Target, flagellar motor switch protein FliG: MAEIFNNFDRQTESRFVAALEERNRESAERIRALMFVFEDLNKLDPGGVQTLLRAVEKDQLALALKGSSDALRDMFMSNMSERAAKIMRDDMDSMGPVRLKDVDTAQMAMVQVAKDLAAKGEIMLAGQGGDDELIY

Starting nanobody binder, numbered sequentially along the chain: EVQLVESGGGLVQPGGSLRLSCAASDYTFSRYDMGWYRQAPGKGREFVAAISSSGNTDYADSVKGRFTISRDNSKNTVYLQMNSLRAEDTAVYYCAASKWALEPPDYWGQGTQVTVSS

Modelled complex:
Amino acid sequence: MAEIFNNFDRQTESRFVAALEERNRESAERIRALMFVFEDLNKLDPGGVQTLLRAVEKDQLALALKGSSDALRDMFMSNMSERAAKIMRDDMDSMGPVRLKDVDTAQMAMVQVAKDLAAKGEIMLAGQGGDDELIY
Amino acid sequence: EVQLVESGGGLVQPGGSLRLSCAASDYTFSRYDMGWYRQAPGKGREFVAAISSSGNTDYADSVKGRFTISRDNSKNTVYLQMNSLRAEDTAVYYCAASKWALEPPDYWGQGTQVTVSS
């Protein structure tokens, strides 16, 4: 009790977090899974990307991608047909300026769709269901 | 689920015009990318034109400048204005709805025949 729960100053909080990770890997992994963010979708394989694309709303994806990294945007676009990607790019350009709040809302909603699909076993998310990283 | 019903096909002389209509059955029309495809006898179905939910358009090279796709979301209808028709435009024309991101289209109409003949 004293080591893990016994302080609230800044230095002790940092040591507490580090100690938690060391002593309770399962709890730390669960916390990290809850922190899954939009940019972590870059870890989906092509089949997972395509499944997610079919499940999201068009306007939601367009908003989410306007605020995404170039790498993540390119990943999603490469998993569309050339025609679908062209139309999506044209639609994103036609939106003009967008509110950051709307981008954040769309990204969070898209992450939730991905989590729901993973819960059904339709896609696999990094950090979902345990350690699935592999070294080749 | 989206149901699509085409109309406006028929027989027309070369150089003539036709306007195809496609009525969509439901409230989600405004969220779909819409398109027209065609299939000539003995050939595969080919892309003709698409219009996004935002109004952005794309055309096959063979029809660019002659055909115009448009949509009226208040009527749940997409149109294909076909001008300067040629014999090679003879085909069954299909309306299609795509969940924007992927091909092939998710829903197809039954098709309407367009015949260009002197």
């Amino acid at each position: 009790m004293a080591e893990i729960f016994n302080n609230f100053d800044r230095q002790t909080e940092s040591r507490f977090v580090a100690a938690l990770e060391e002593r309770n890997r399962e709890s730390a992994e669960r916390i990290r899974a809850l922190m899954f963010v939009f940019e972590d979708l870059n870890k989906l394989d092509p089949g997972g990307v395509q499944t997610l694309l079919r499940a999201v709303e068009k306007d939601q994806l367009a908003l989410a991608l306007k605020g995404s990294s170039d790498a993540l945007r390119d990943m999603f676009m490469s998993n569309m047909s050339e025609r679908a990607a062209k139309i999506m790019r044209d639609d994103m350009d036609s939106m003009g300026p967008v509110r950051l709040k709307d981008v954040d809302t769309a990204q969070m909603a898209m992450v939730q769709v991905a989590k729901d699909l993973a819960a059904k076993g339709e896609i696999m998310l990094a950090g979902q269901g345990g350690d699935d990283e592999l070294i080749y | 689920e989206v149901q699509l019903v085409e109309s406006g096909g028929g027989l027309v002389q070369p150089g003539g015009s036709l306007r195809l209509s496609c009525a969509a059955s439901d409230y989600t029309f405004s969220r779909y990318d819409m398109g027209w495809y065609r299939q000539a006898p003995g050939k595969g179905r080919e892309f003709v034109a698409a219009i996004s939910s935002s109004g952005n358009t794309d055309y096959a090279d063979s029809v660019k400048g002659r055909f115009t796709i448009s949509r009226d979301n208040s009527k749940n209808t997409v149109y294909l204005q076909m001008n300067s028709l040629r014999a090679e435009d003879t085909a069954v024309y299909y309306c299609a709805a795509s969940k924007w991101a992927l091909e092939p289209p998710d829903y197809w109409g039954q098709g309407t025949q367009v015949t260009v003949s002197s």

All structures and all gains, losses and neutral effects described here were computed rather than measured.

## Variant 1: Arg31Asn and Glu103Tyr

Arg31Asn in CDR1 and Glu103Tyr in CDR3 replaced binder residues that formed salt bridges with target Glu57 and Arg83, respectively. Together, the swaps likely disfavored complex formation, and the starting design remained the parent sequence. The variant could not be placed reliably on FliG. Removing both charge pairs may have been responsible, but their effects were not separated.

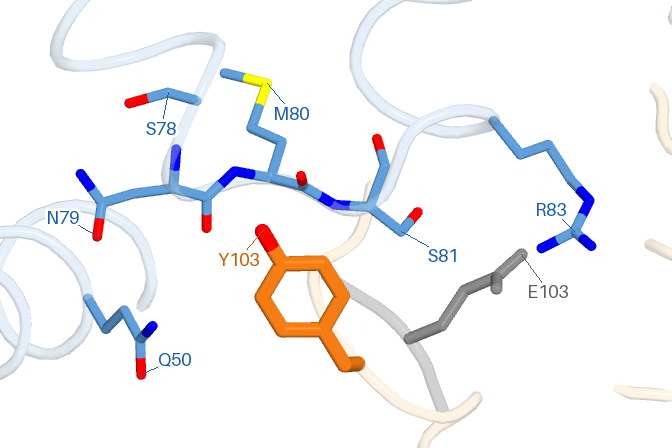
Glu103Tyr, with the old side chain in gray, the new one in orange and target residues, including Ser81 and Arg83, in blue. Throughout, dashed lines are the polar contacts of just the one model drawn; a bond that most other predictions lack is treated as absent in the text.

## Variant 2: Trp100Tyr

Trp100Tyr changed a CDR3 residue that lay against target Leu53, Lys58, Leu61, Met80 and Met88. The resulting interface was predicted to bind better, and this variant became the parent sequence. Tyr100 lay instead along target Arg54, Val56 and Glu57. Binder Arg31 gained a salt bridge to target Asp59, Lys99 a backbone hydrogen bond to target Lys58, and Ala101 a contact with target Met80. The smaller ring may have let its neighbors settle closer.

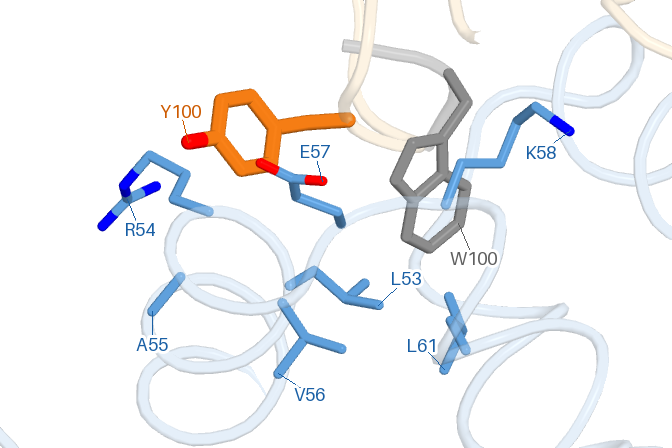
Trp100Tyr beside target Leu53 through Lys58 and Leu61.

## Variant 3: Tyr100Asn

Tyr100Asn removed the ring touching target Arg54, Val56 and Glu57. In the prediction, the variant engaged FliG about as strongly as the parent sequence, which was retained. Asn100 hydrogen-bonded to the target backbone at Leu53 and Val56 and contacted target Lys58, Leu61 and Met88. These interactions, with new ones from binder Ala101 and Pro104, may have offset the loss of both salt bridges from binder Arg31.

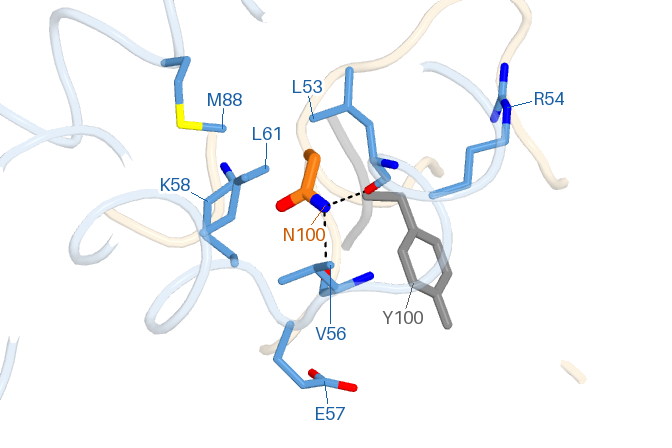
Tyr100Asn near target Leu53, Val56, Lys58, Leu61 and Met88.

## Variant 4: Ser52Asp and Leu102Pro

Ser52Asp altered a CDR2 residue hydrogen-bonded to target Asp91, and Leu102Pro a CDR3 residue resting on target Leu53 and Arg54. The pair was predicted to strongly disfavor complex formation and was dropped. No dependable binding orientation emerged. Repulsion from target Asp91 or a loop constrained by proline could each have contributed.

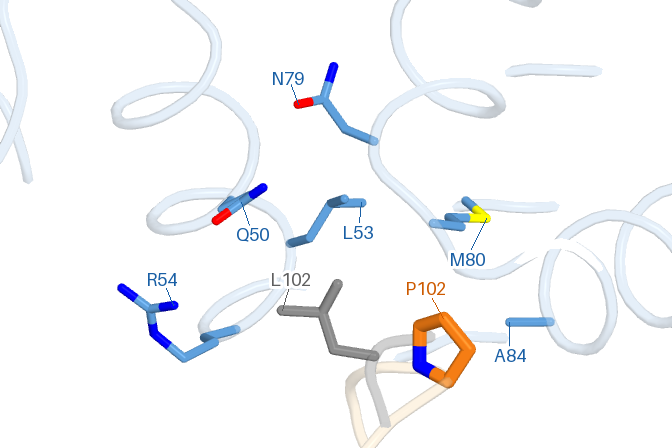
Leu102Pro superposed on the parent pose, near target Gln50, Leu53, Arg54 and Met80.

## Variant 5: Ala50Val

Ala50Val enlarged a CDR2 side chain that only grazed target Ile87. The modelled interface bound far better, and the swap was carried forward. Val50 sat against that isoleucine, suggesting that its added methyl groups filled a gap and buried nonpolar surface on the target helix.

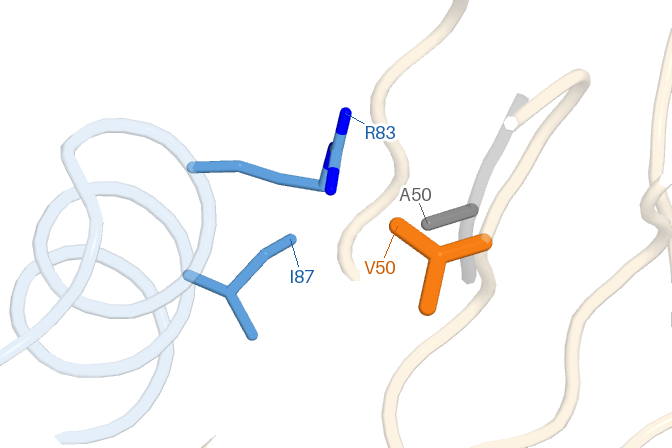
Ala50Val beside target Arg83 and Ile87.

## Variant 6: Tyr100Trp

Tyr100Trp restored tryptophan where tyrosine now spanned target Arg54 through Glu57. The variant was computed to engage FliG less strongly than the parent sequence and was not kept. Trp100 returned to the largely hydrophobic patch around target Leu61, Met80 and Met88. Despite gains around CDR2, binder Arg31 lost its bridge to target Asp59, and Lys99 its backbone bond to target Lys58. Burying the bulky indole apparently came at the expense of surrounding interactions.

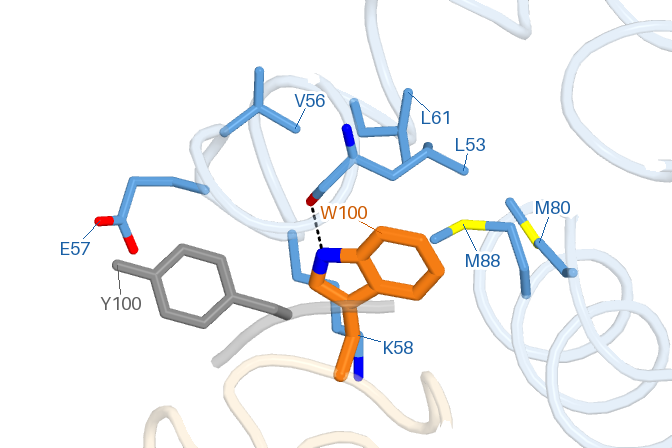
Tyr100Trp near target Leu53, Lys58, Leu61, Met80 and Met88.

## Variant 7: Ala101Asn and Leu102Ile

Ala101Asn and Leu102Ile changed adjacent CDR3 residues touching target Met80. The leucine also contacted target Gln50, Leu53 and Arg54. The swaps likely disfavored complex formation and were discarded. Asn101 made only glancing contact, Ile102 shifted to target Lys58, Ala84 and Ile87, and binder Arg31 lost its bridge to target Asp59. Either a polar amide near nonpolar surface or the altered branching of isoleucine may have rearranged the loop.

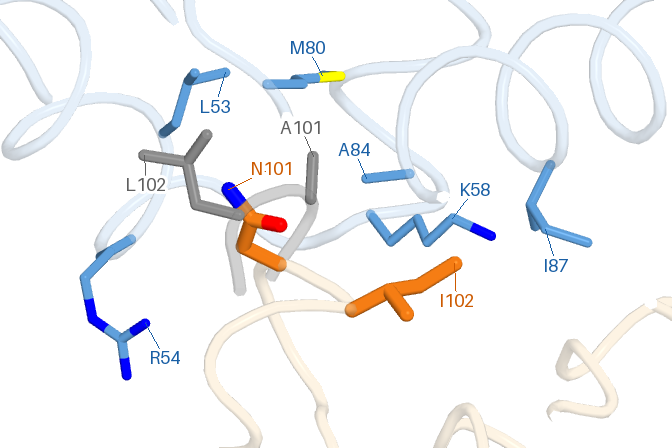
Ala101Asn and Leu102Ile near target Lys58, Met80, Ala84 and Ile87, with the parent binder superposed on the new pose.

## Variant 8: Arg31Thr

Arg31Thr removed the positive charge paired with target Glu57 and Asp59. The interface was predicted to bind worse, so arginine stayed. Thr31 had no persistent partner, and CDR3 lost some packing. Threonine presumably lacked both the reach and the charge for this acidic patch.

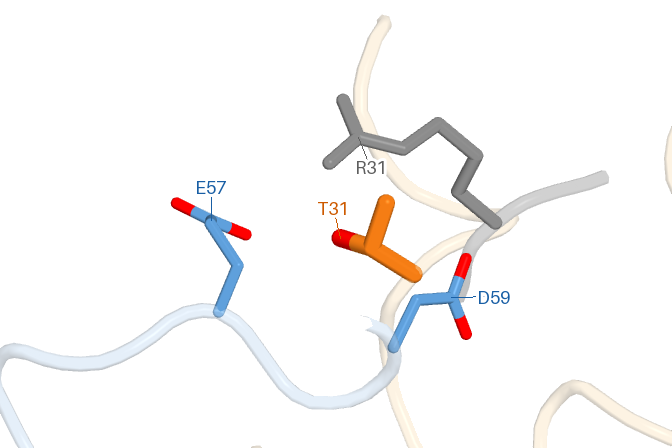
Arg31Thr with target Glu57 and Asp59.

## Variant 9: Ser52Asp

Ser52Asp, now alone, replaced the serine hydrogen-bonded to target Asp91. The modelled variant engaged FliG far less strongly than the parent sequence and was set aside. Asp52 formed a salt bridge with target Lys58 and touched target Ile87, but lay close to the negative charge of target Asp91. That repulsion and the lost hydrogen bond probably outweighed the new bridge.

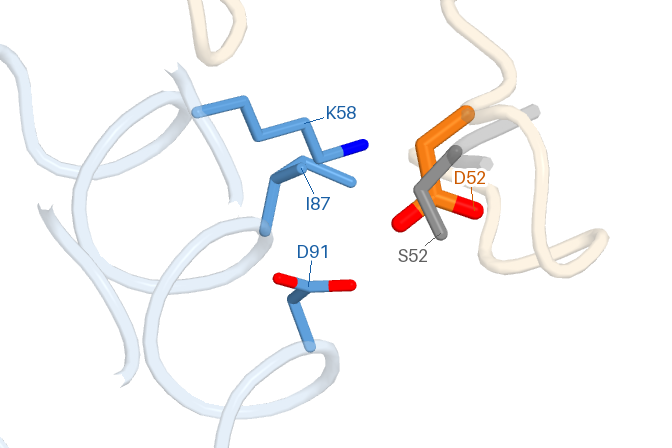
Ser52Asp among target Lys58, Ile87 and Asp91.

## Variant 10: Val50Ile and Leu102Gln

Val50Ile extended the side chain on target Ile87, while Leu102Gln replaced the one against target Gln50, Leu53, Arg54 and Met80. The combination likely disfavored complex formation and was not adopted. Ile50 reached target Arg83 as well as Ile87, but Gln102 made no lasting contact and binder Arg31 lost both salt bridges. Losing leucine's hydrophobic packing was a plausible cause, although neither swap was tested alone.

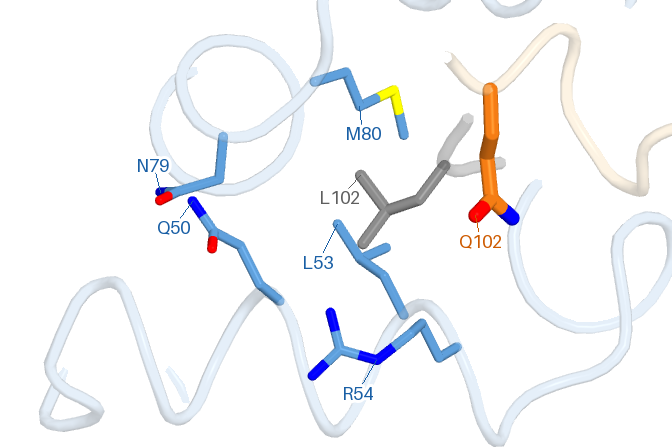
Leu102Gln near target Gln50, Leu53, Arg54 and Met80.

## Variant 11: Asn56His

Asn56His replaced a CDR2 residue that hydrogen-bonded to target Asp91, Ser94 and the Asp90 backbone. The computed interface bound far worse, and asparagine was retained. His56 still touched target Asp90 but made none of those bonds, and binder Asp58 lost its packing against target Lys86. The larger ring probably could not reproduce the amide's donor and acceptor geometry.

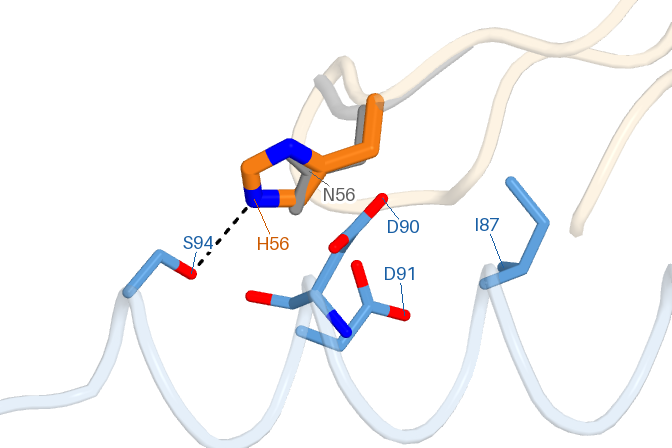
Asn56His beside target Ile87, Asp90, Asp91 and Ser94.

## Variant 12: Asp58Glu and Ala101Ile

Asp58Glu in CDR2 and Ala101Ile in CDR3 lengthened side chains touching target Lys86 and Met80, respectively. The variant was predicted to engage FliG more strongly than the parent sequence, and both swaps were carried forward. Glu58 formed a salt bridge with target Lys86 and contacted target Arg83 and Ile87, although it approached the like-charged target Asp90. Ile101 nestled among target Lys58, Met80, Ala84 and Met88. Better charge pairing, fuller hydrophobic burial or both could explain the gain.

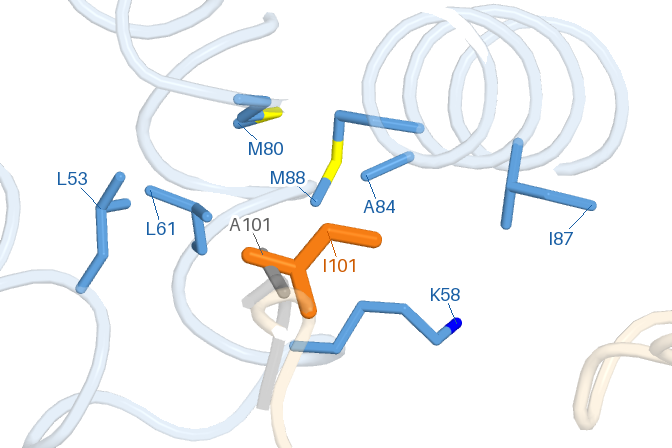
Ala101Ile among target Lys58, Met80, Ala84 and Met88.

## Variant 13: Arg31Leu and Pro104Val

Arg31Leu replaced the arginine bridging target Glu57 and Asp59, and Pro104Val a CDR3 proline that brushed target Arg54. The pair was predicted to strongly disfavor complex formation and was rejected. Leu31 scarcely reached target Asp59, and Val104 had no stable partner. The lost charge probably mattered, as with Arg31Thr, and removing proline may also have loosened the loop.

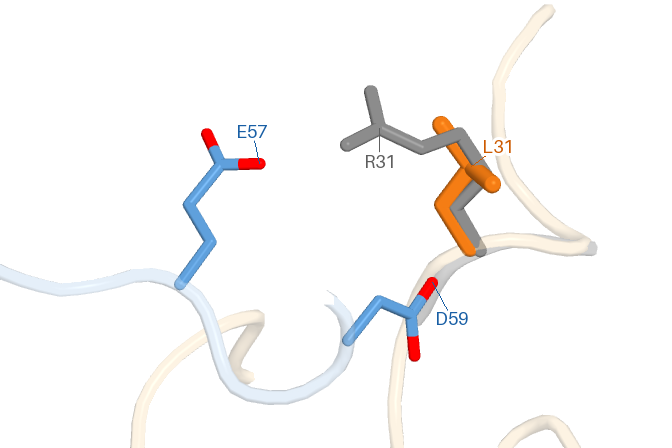
Arg31Leu with target Glu57 and Asp59.

## Variant 14: Lys99Asn

Lys99Asn changed a CDR3 residue that lay against target Glu57 and shared a backbone hydrogen bond with target Lys58. The modelled interface bound far worse, leaving the parent sequence unchanged. Asn99 lost both interactions and only skimmed target Lys58, while binder Tyr100 moved off target Ala55 and Val56. Lysine may therefore have helped align CDR3 with this stretch of FliG.

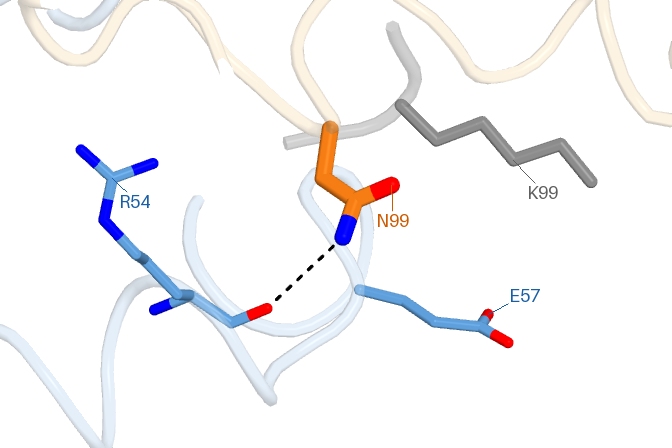
Lys99Asn near target Arg54 and Glu57.

## Variant 15: Lys99Thr

Lys99Thr replaced the same lysine, the partner of target Glu57 and Lys58. The variant was computed to engage FliG less strongly than the parent sequence and was not kept. Thr99 preserved both the packing and the backbone bond, so the contacts did not explain the decrease. Loss of positive charge near target Glu57 was one possibility.

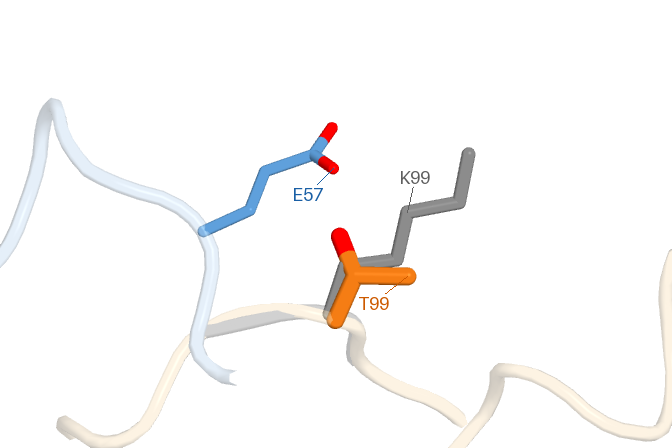
Lys99Thr beside target Glu57.

## Variant 16: Tyr100Trp

Tyr100Trp again replaced the tyrosine along target Arg54 through Glu57, now in a binder carrying Glu58 and Ile101. The swap was predicted to strongly disfavor complex formation, and tyrosine stayed. Trp100 reoccupied the hydrophobic patch and hydrogen-bonded to the target Leu53 backbone, but binder Arg31, Asn56 and Lys99 each lost an interaction. The indole may also have crowded binder Ile101 at target Met80 and Met88, which would fit the larger penalty here.

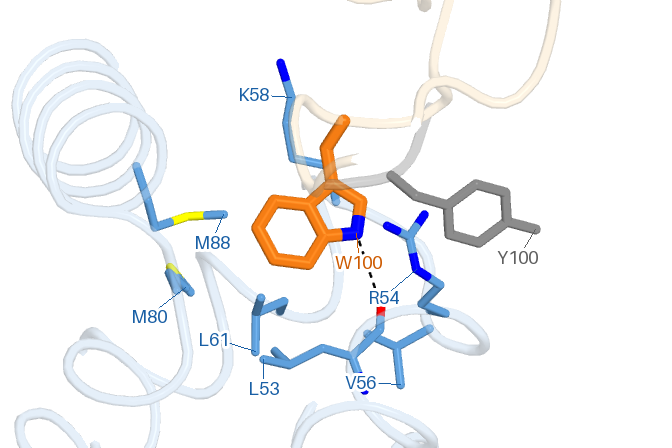
Tyr100Trp near target Leu53, Arg54, Lys58, Met80 and Met88.

## Final design

The best design combined Ala50Val, Asp58Glu, Trp100Tyr and Ala101Ile and was predicted to bind far better than the starting nanobody.

Final sequence: EVQLVESGGGLVQPGGSLRLSCAASDYTFSRYDMGWYRQAPGKGREFVAVISSSGNTEYADSVKGRFTISRDNSKNTVYLQMNSLRAEDTAVYYCAASKYILEPPDYWGQGTQVTVSS

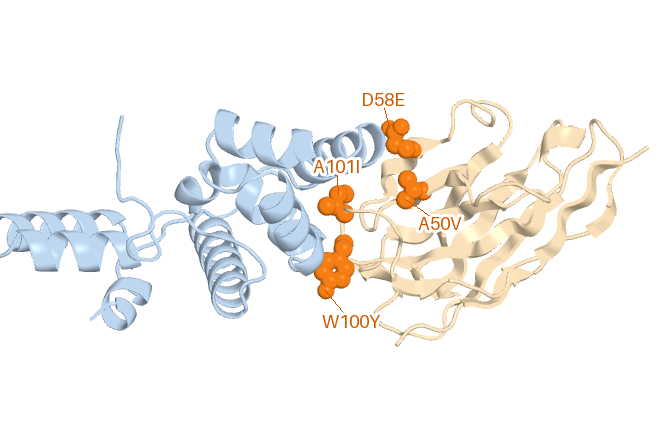
The final complex, with FliG in pale blue, the binder in pale orange and side chains differing from the start as orange spheres.

Overall, the predictions favored medium-sized hydrophobic side chains against the FliG helices: binder Val50 on target Ile87, the clearest single gain, and, on evidence from paired swaps only, Ile101 and Leu102 around target Met80. They also favored long, complementary charges, with binder Arg31 and Lys99 at the acidic patch of target Glu57 and Asp59 and, less certainly, binder Glu58 and Glu103 opposite target Lys86 and Arg83. Near target Asp91, they preferred the small, neutral hydrogen-bonding side chains of binder Ser52 and Asn56. At binder position 100, tyrosine was favored, and asparagine did about as well in the one background tested.

The predictions argued against tryptophan at binder position 100, aspartate at 52, histidine at 56 and loss of positive charge at 31 or 99. New contacts at a swapped residue did not ensure a better design, particularly when its neighbors lost theirs.